The binder, a nanobody, covers a mostly helical surface of an HPt domain-containing protein from Flavobacteriaceae: a patch of methionines and tyrosines, with polar and charged residues alongside.

Target sequence: MNLSENSNLSNNKLYNLDVIDKMCRGNKEQIIKMVEVFIDQISEAILEMEAAYSENDIVKFKKITHKIKPTLTYYGTSTLEKKLVLTENLVSKEIPSDELKLEISNLKSISKEVINEMKNDFKITNI

Starting binder: EVQLVESGGGLVQAGGSLRLSCVASGITLDSPSLAWYRQPPGNERDWVATIFGETKIYADSVKGRFTVSRDNAKNTLYLQMNSLEPEDTATYYCWDADYEIWGQGTLVTVSS

Predicted complex (target, then binder):
């Protein structure tokens, strides 16, 4: 049901765990724990980005995005990764506060969608 | 030659502790995902612990008792095993997800 979903679904999933499945050798307990790792890391990164924005701290913001970007790749979250790149570009050009605030809010919203989809697919209720 | 060599296994009484090591040669042990597995006598190899970047995760059966770590300077992955139970008796293997290789294993026997 989990990692073979592409035979039963269109290509509109918000994540792809093929790489994670290979790392875990198909072990279900390990895969669920790795999904929980993703959920924790993205949730923390969003909170840290919001804090860095509040502090007008461009260096901190860029460190957060560089830290999380490989994780987005490993979990096949290309829509979220694309939004992260757009957010980075706004920070790099100067901080027009209203536009950047909106993009951080959009990033947060998409992150919630990915997390909810994962929680539903893996029946995760404890985080 | 590319090898992972586990060591530190042995006979220990229930409640005791052991520290396993996995030393790599021919490669640098810098994979983003390194793991310990174990194979109890007559059973399948099963997952124990993973270090993924800086994050450590554990099978529920060992959480709170085992700790995985790495020392990049020594090219070594460790498994600290505390409060050992007879059910922990197994051959323990390390696994490097990038190179997709196993070590030859180290036997841990926990007597009651």
């Amino acid at each position: 049901m989990n990692l073979s979903e592409n035979s039963n679904l269109s290509n509109n999933k918000l994540y792809n765990l093929d790489v994670i499945d290979k790392m875990c050798r198909g072990n279900k307990e390990q895969i669920i724990k790795m999904v929980e790792v993703f959920i924790d890391q993205i949730s923390e990164a969003i909170l840290e980005m919001e804090a860095a924005y509040s502090e007008n701290d461009i260096v901190k913001f860029k460190k957060i995005t560089h830290k999380i970007k490989p994780t987005l790749t490993y979990y096949g979250t290309s829509t979220l990764e694309k939004k992260l790149v757009l957010t980075e570009n706004l920070v790099s050009k100067e901080i027009p506060s209203d536009e950047l605030k909106l993009e951080i809010s959009n990033l947060k919203s998409i992150s919630k969608e990915v997390i909810n989809e994962m929680k539903n697919d893996f029946k995760i209720t404890n985080i | 030659e590319v090898q992972l060599v586990e060591s530190g296994g042995g006979l220990v009484q229930a409640g005791g502790s052991l520290r396993l090591s996995c030393v790599a040669s021919g490669i640098t042990l810098d994979s983003p995902s390194l793991a310990w597995y174990r194979q109890p006598p007559g059973n399948e190899r099963d997952w124990v612990a993973t270090i993924f970047g800086e994050t450590k995760i554990y099978a529920d059966s060992v959480k709170g008792r085992f700790t995985v770590s790495r020392d990049n300077a020594k090219n070594t992955l460790y498994l600290q095993m505390n409060s050992l139970e007879p059910e922990d008796t197994a051959t323990y293997y390390c696994w490097d997800a990038d190179y997709e290789i196993w070590g030859q294993g180290t036997l841990v026997t926990v007597s009651s």

Numbering runs sequentially along each chain, without an antibody scheme. All structures here are computer models, and the outcomes are predicted from them rather than measured. Each step makes one or more swaps in the incumbent, the best binder so far.

## Step 1

What does T55S do in CDR2?

Result: It is predicted to strengthen binding and is carried forward. Like threonine, serine touches target V37 and hydrogen-bonds to target Q41, so the local contacts do not explain the gain. Elsewhere, binder E100 now meets target K22.

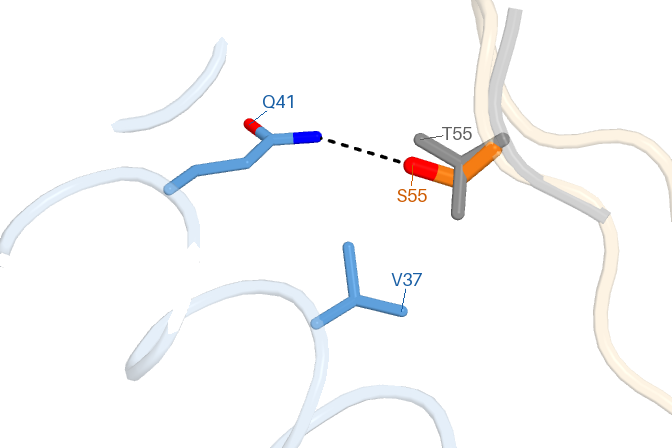
T55S, with the old side chain gray, the new one orange, and target V37 and Q41 blue. Dashes in these pictures mark polar contacts in a single prediction; the text follows the consensus of the predictions, so the two can differ.

## Step 2

How does P32R+S33D+F52D fare?

Result: The predicted effect is strongly negative. In the incumbent, CDR1 residues P32 and S33 touch target Y74 and M23 respectively, while F52 in CDR2 lies against target M23, M34, Y74 and Y75. The variant cannot be placed reliably; three new charges probably suit this largely nonpolar patch poorly.

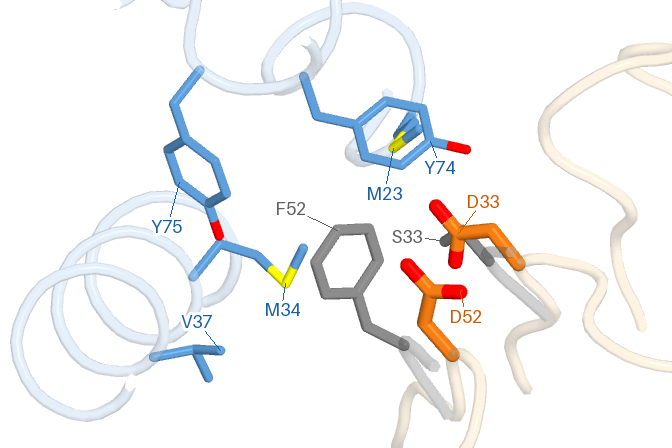
F52D and S33D laid onto the incumbent's pose, with target M23, M34, Y74 and Y75.

## Step 3

What follows from I57D in CDR2?

Result: A much weaker binder is expected. Isoleucine rests against target K33 and M34, and with aspartate no dependable binding position emerges. Despite the nearby lysine, this site seems to need nonpolar contact more than a negative charge.

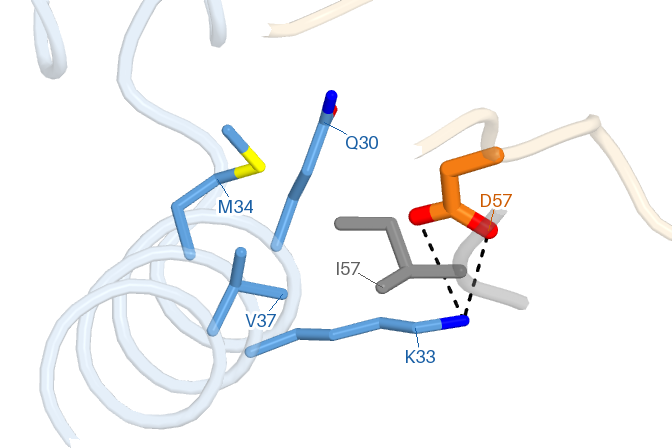
I57D beside target Q30, K33, M34 and V37.

## Step 4

How does S33R affect the interface?

Result: The modelled interface deteriorates sharply. Arginine keeps serine's contact with target M23 and adds target Y74, but binder Y37 loses its hydrogen bond to the backbone of target C24. That loss, or placing a charge against methionine, may outweigh the added contact.

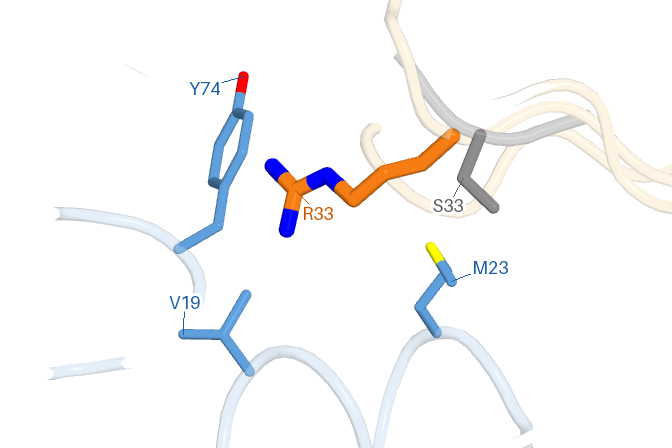
S33R with target V19, M23 and Y74.

## Step 5

What happens with F52A?

Result: It is predicted to be highly damaging. Of the ring's target partners, alanine retains M34 and loses M23, Y74 and Y75. Binder P32 gains target M23, apparently too little to replace the aromatic packing.

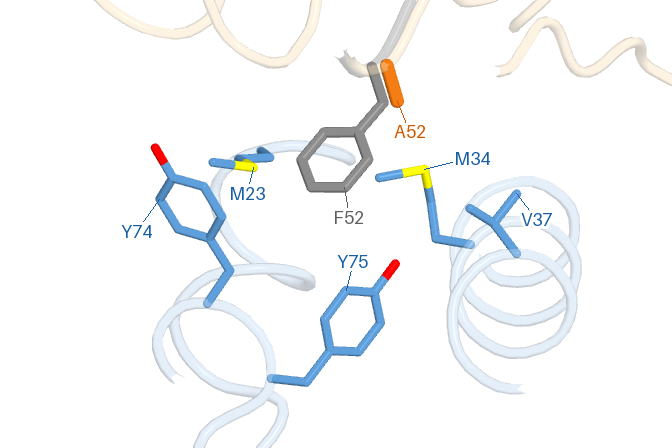
F52A among target M23, M34, Y74 and Y75.

## Step 6

What comes of S33Q+F52K+S55P?

Result: Binding is predicted to weaken greatly. The incumbent uses these positions to reach the target's methionines and tyrosines, plus its V37 and Q41; the variant has no reliable placement. Losing the ring is a plausible cause, though proline could also distort CDR2.

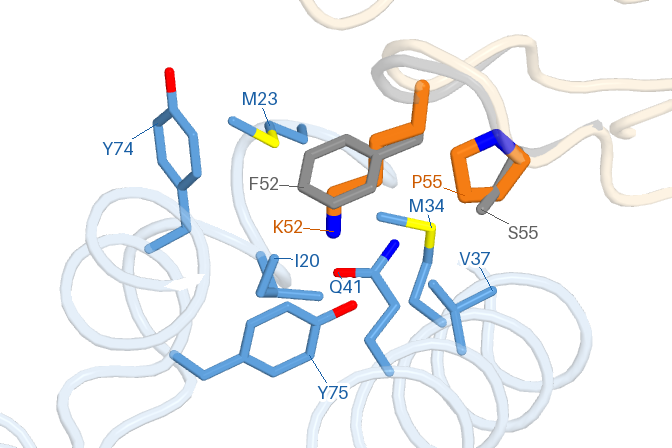
F52K and S55P overlaid on the incumbent's pose, with target M34, V37, Q41 and Y74.

## Step 7

What does A97V do in CDR3?

Result: Its predicted effect is heavily negative. Both side chains touch target M23, while binder E100 loses contact with target K22. Branched valine may crowd the loop, but the contacts do not clearly explain so large a drop.

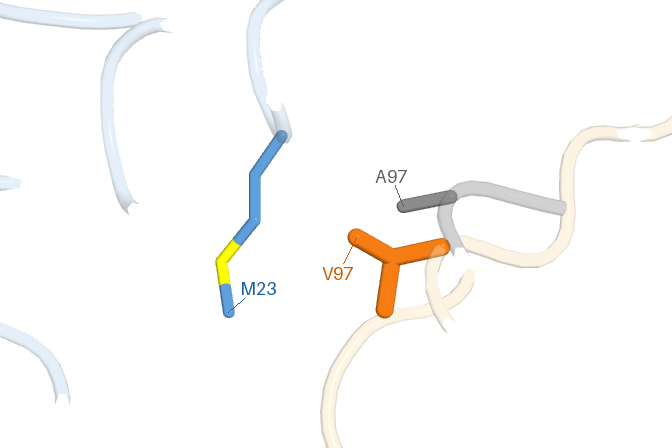
A97V next to target M23.

## Step 8

How does P32L+S33E+T50R compare with the incumbent?

Result: It is expected to be a far weaker binder. All three positions keep their partners, with leucine adding target P70 and arginine adding target M23 and M34. However, the binder shifts: its Y37 loses hydrogen bonds to target C24 and Q30, and its W47 leaves target E29. New charges against the methionines may unsettle these framework contacts.

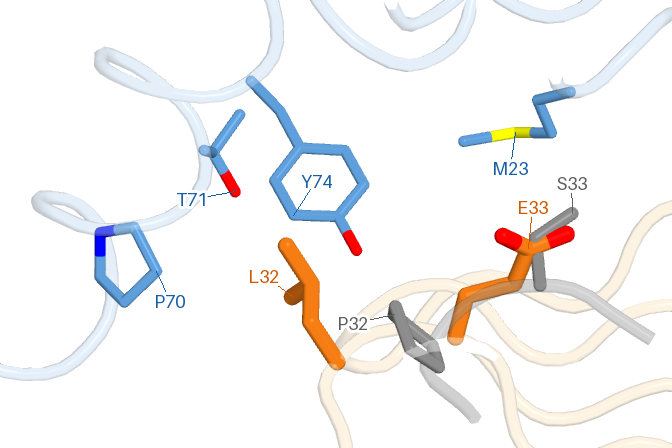
P32L and S33E with target M23, P70, T71 and Y74.

## Step 9

What is the effect of F52L+I57T+Y58R?

Result: The combination is predicted to be severely damaging. Binder F52 and I57 both lie against target M34 beforehand, while binder Y58 only grazes target K33; afterwards the binding position is uncertain. Reduced nonpolar packing is a likely cause, but the swaps cannot be judged separately.

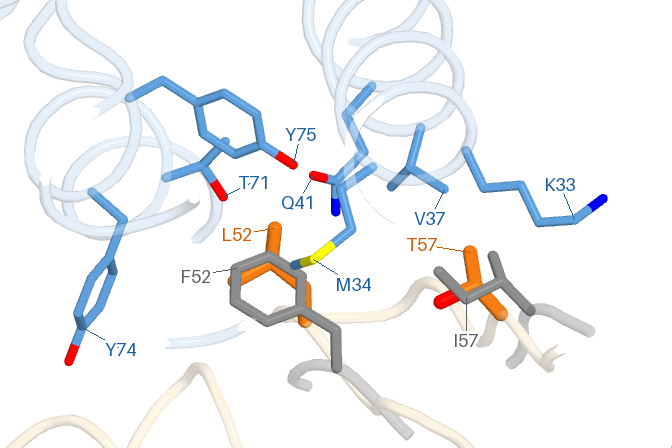
F52L and I57T near target K33, M34, Y74 and Y75.

## Step 10

What does G53R change in CDR2?

Result: The modelled interface improves, and this design becomes the incumbent. Glycine has no consistent partner, whereas arginine lies against target P70 and Y74 and hydrogen-bonds to target T71 and the backbone of target K67. Its reach and hydrogen-bond donors probably account for the gain. Binder P32 also picks up target M23, while binder E100 leaves target K22.

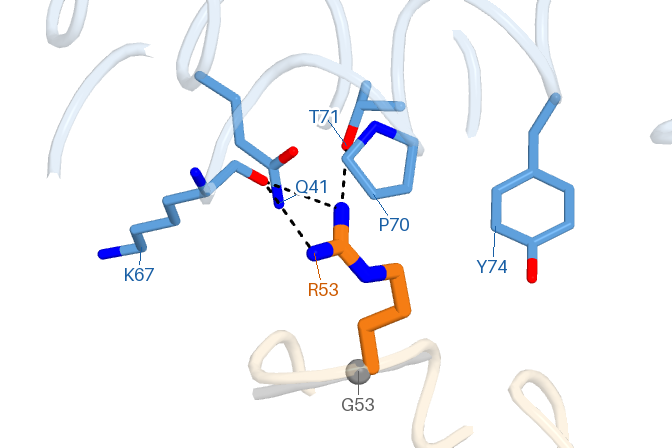
G53R with target K67, P70, T71 and Y74.

## Step 11

How does Y58K+W95D+D98E turn out?

Result: It is predicted to be advantageous, and all three swaps are kept. Binder D95 forms a salt bridge with target R25, replacing tryptophan's packing. Binder D96 and Y99 gain backbone hydrogen bonds to that arginine, while binder W102 loses touch with it. Binder position 58 stays marginal and 98 still has no steady partner. Charge pairing is the likeliest explanation, though no variant isolates W95D.

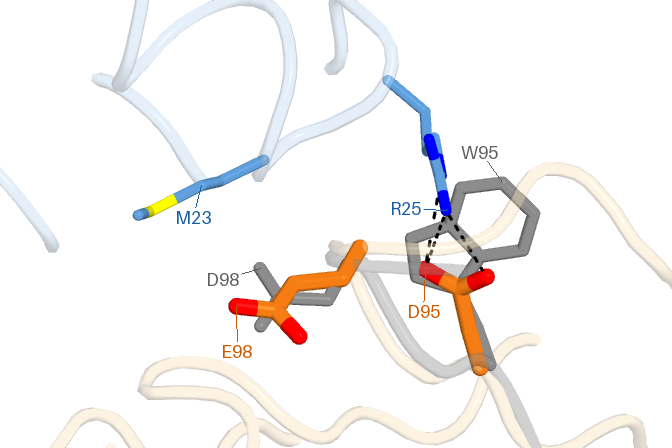
W95D and D98E with target M23 and R25.

## Step 12

What follows from T50V+F52D+S55A?

Result: A much weaker binder is expected. The swaps remove the binder's aromatic ring along with the hydroxyl-bearing residues that hydrogen-bond to target Q30 and Q41, and no trustworthy placement remains. Given step 5, losing the ring may be enough.

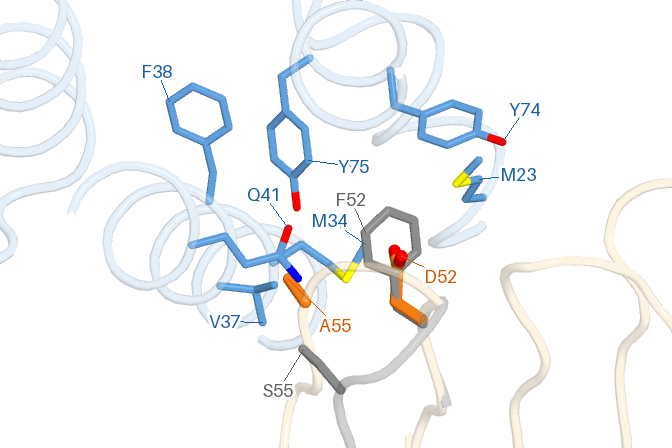
F52D and S55A laid onto the incumbent's pose, with target M34, V37, Q41 and Y75.

## Step 13

What difference does S55I make?

Result: It is predicted to be tolerated, with no clear change, so the incumbent keeps serine. Isoleucine still touches target V37 and trades the hydrogen bond to target Q41 for packing, which apparently serves about as well.

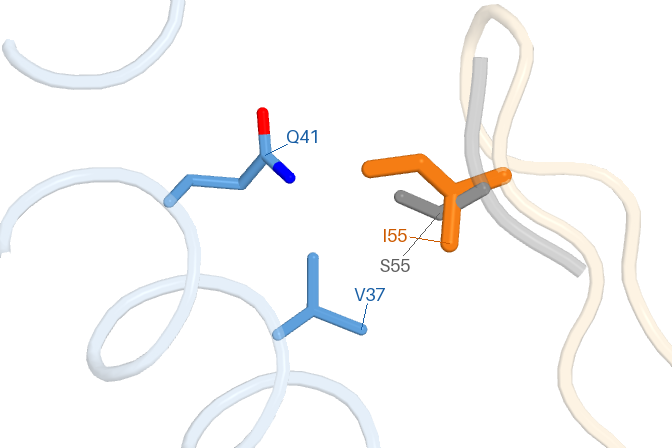
S55I beside target V37 and Q41.

## Step 14

How does S33F fare?

Result: The predicted effect is neutral, and the swap is not kept. Phenylalanine extends the contact from target M23 to its C24, Q30 and M34. Meanwhile binder P32 loses target M23, binder R53 loses target Y74, and binder E54 loses its salt bridge to target K67. Gains and losses seem to cancel, suggesting that size alone does not explain step 4.

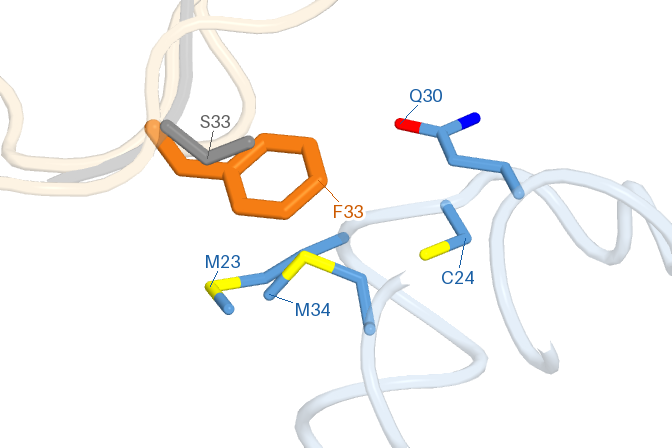
S33F among target M23, C24, Q30 and M34.

## Step 15

What comes of S33N+S55G+A97V?

Result: The modelled interface deteriorates severely. These positions contact target M23, V37 and Q41 in the incumbent, but the variant's placement is unresolved. A97V, predicted to be damaging alone in step 7, probably contributes.

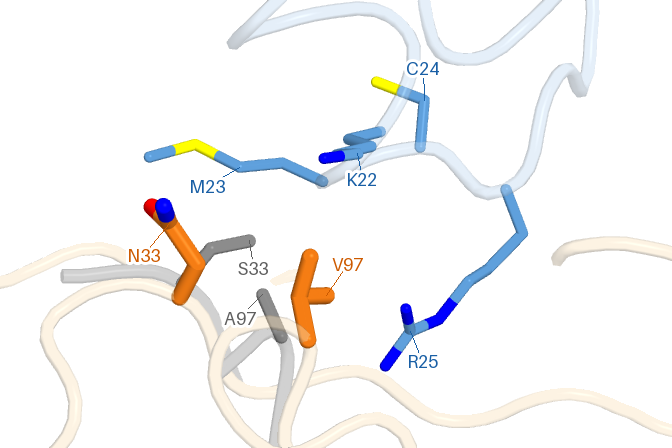
A97V and S33N overlaid on the incumbent's pose, with target K22, M23, C24 and R25.

## Step 16

What happens with F52N?

Result: It is predicted to weaken binding greatly. Asparagine keeps only target M34, and the binder shifts. Its P32 loses target M23 and Y74, and its R53 loses the hydrogen bond to target K67. The ring therefore seems to position its neighbours as well as cover the patch.

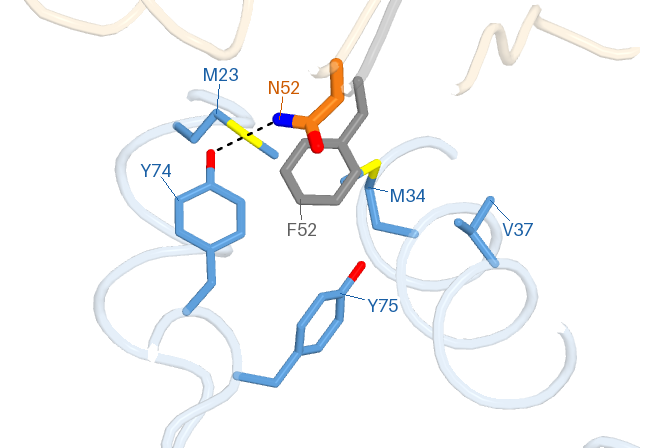
F52N with target M23, M34, Y74 and Y75.

## The design and its target

The best design overall carries G53R+T55S+Y58K+W95D+D98E and is expected to be a much stronger binder than the start, with a confidently modelled interface.

Final binder: EVQLVESGGGLVQAGGSLRLSCVASGITLDSPSLAWYRQPPGNERDWVATIFRESKIKADSVKGRFTVSRDNAKNTLYLQMNSLEPEDTATYYCDDAEYEIWGQGTLVTVSS

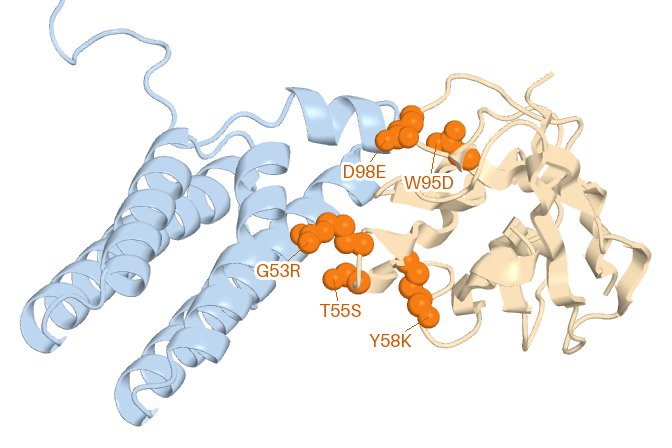
The whole final complex, with the target pale blue, the binder pale orange and side chains that differ from the start as orange spheres.

The predictions favor a nonpolar core, with binder F52 against the target's methionines and tyrosines and binder I57 against its K33 and M34. Around this they favor matched polar groups: arginine at binder position 53 reaching target K67 and T71, and probably aspartate at 95 facing target R25. Binder Y37's hydrogen bonds to target C24 and Q30 also appear worth preserving.

Binder position 55 accepts serine or isoleucine, and 33 accepts serine or phenylalanine. The predictions argue against removing the binder's ring at 52, placing charge at 33 or 57, or enlarging its A97 to valine.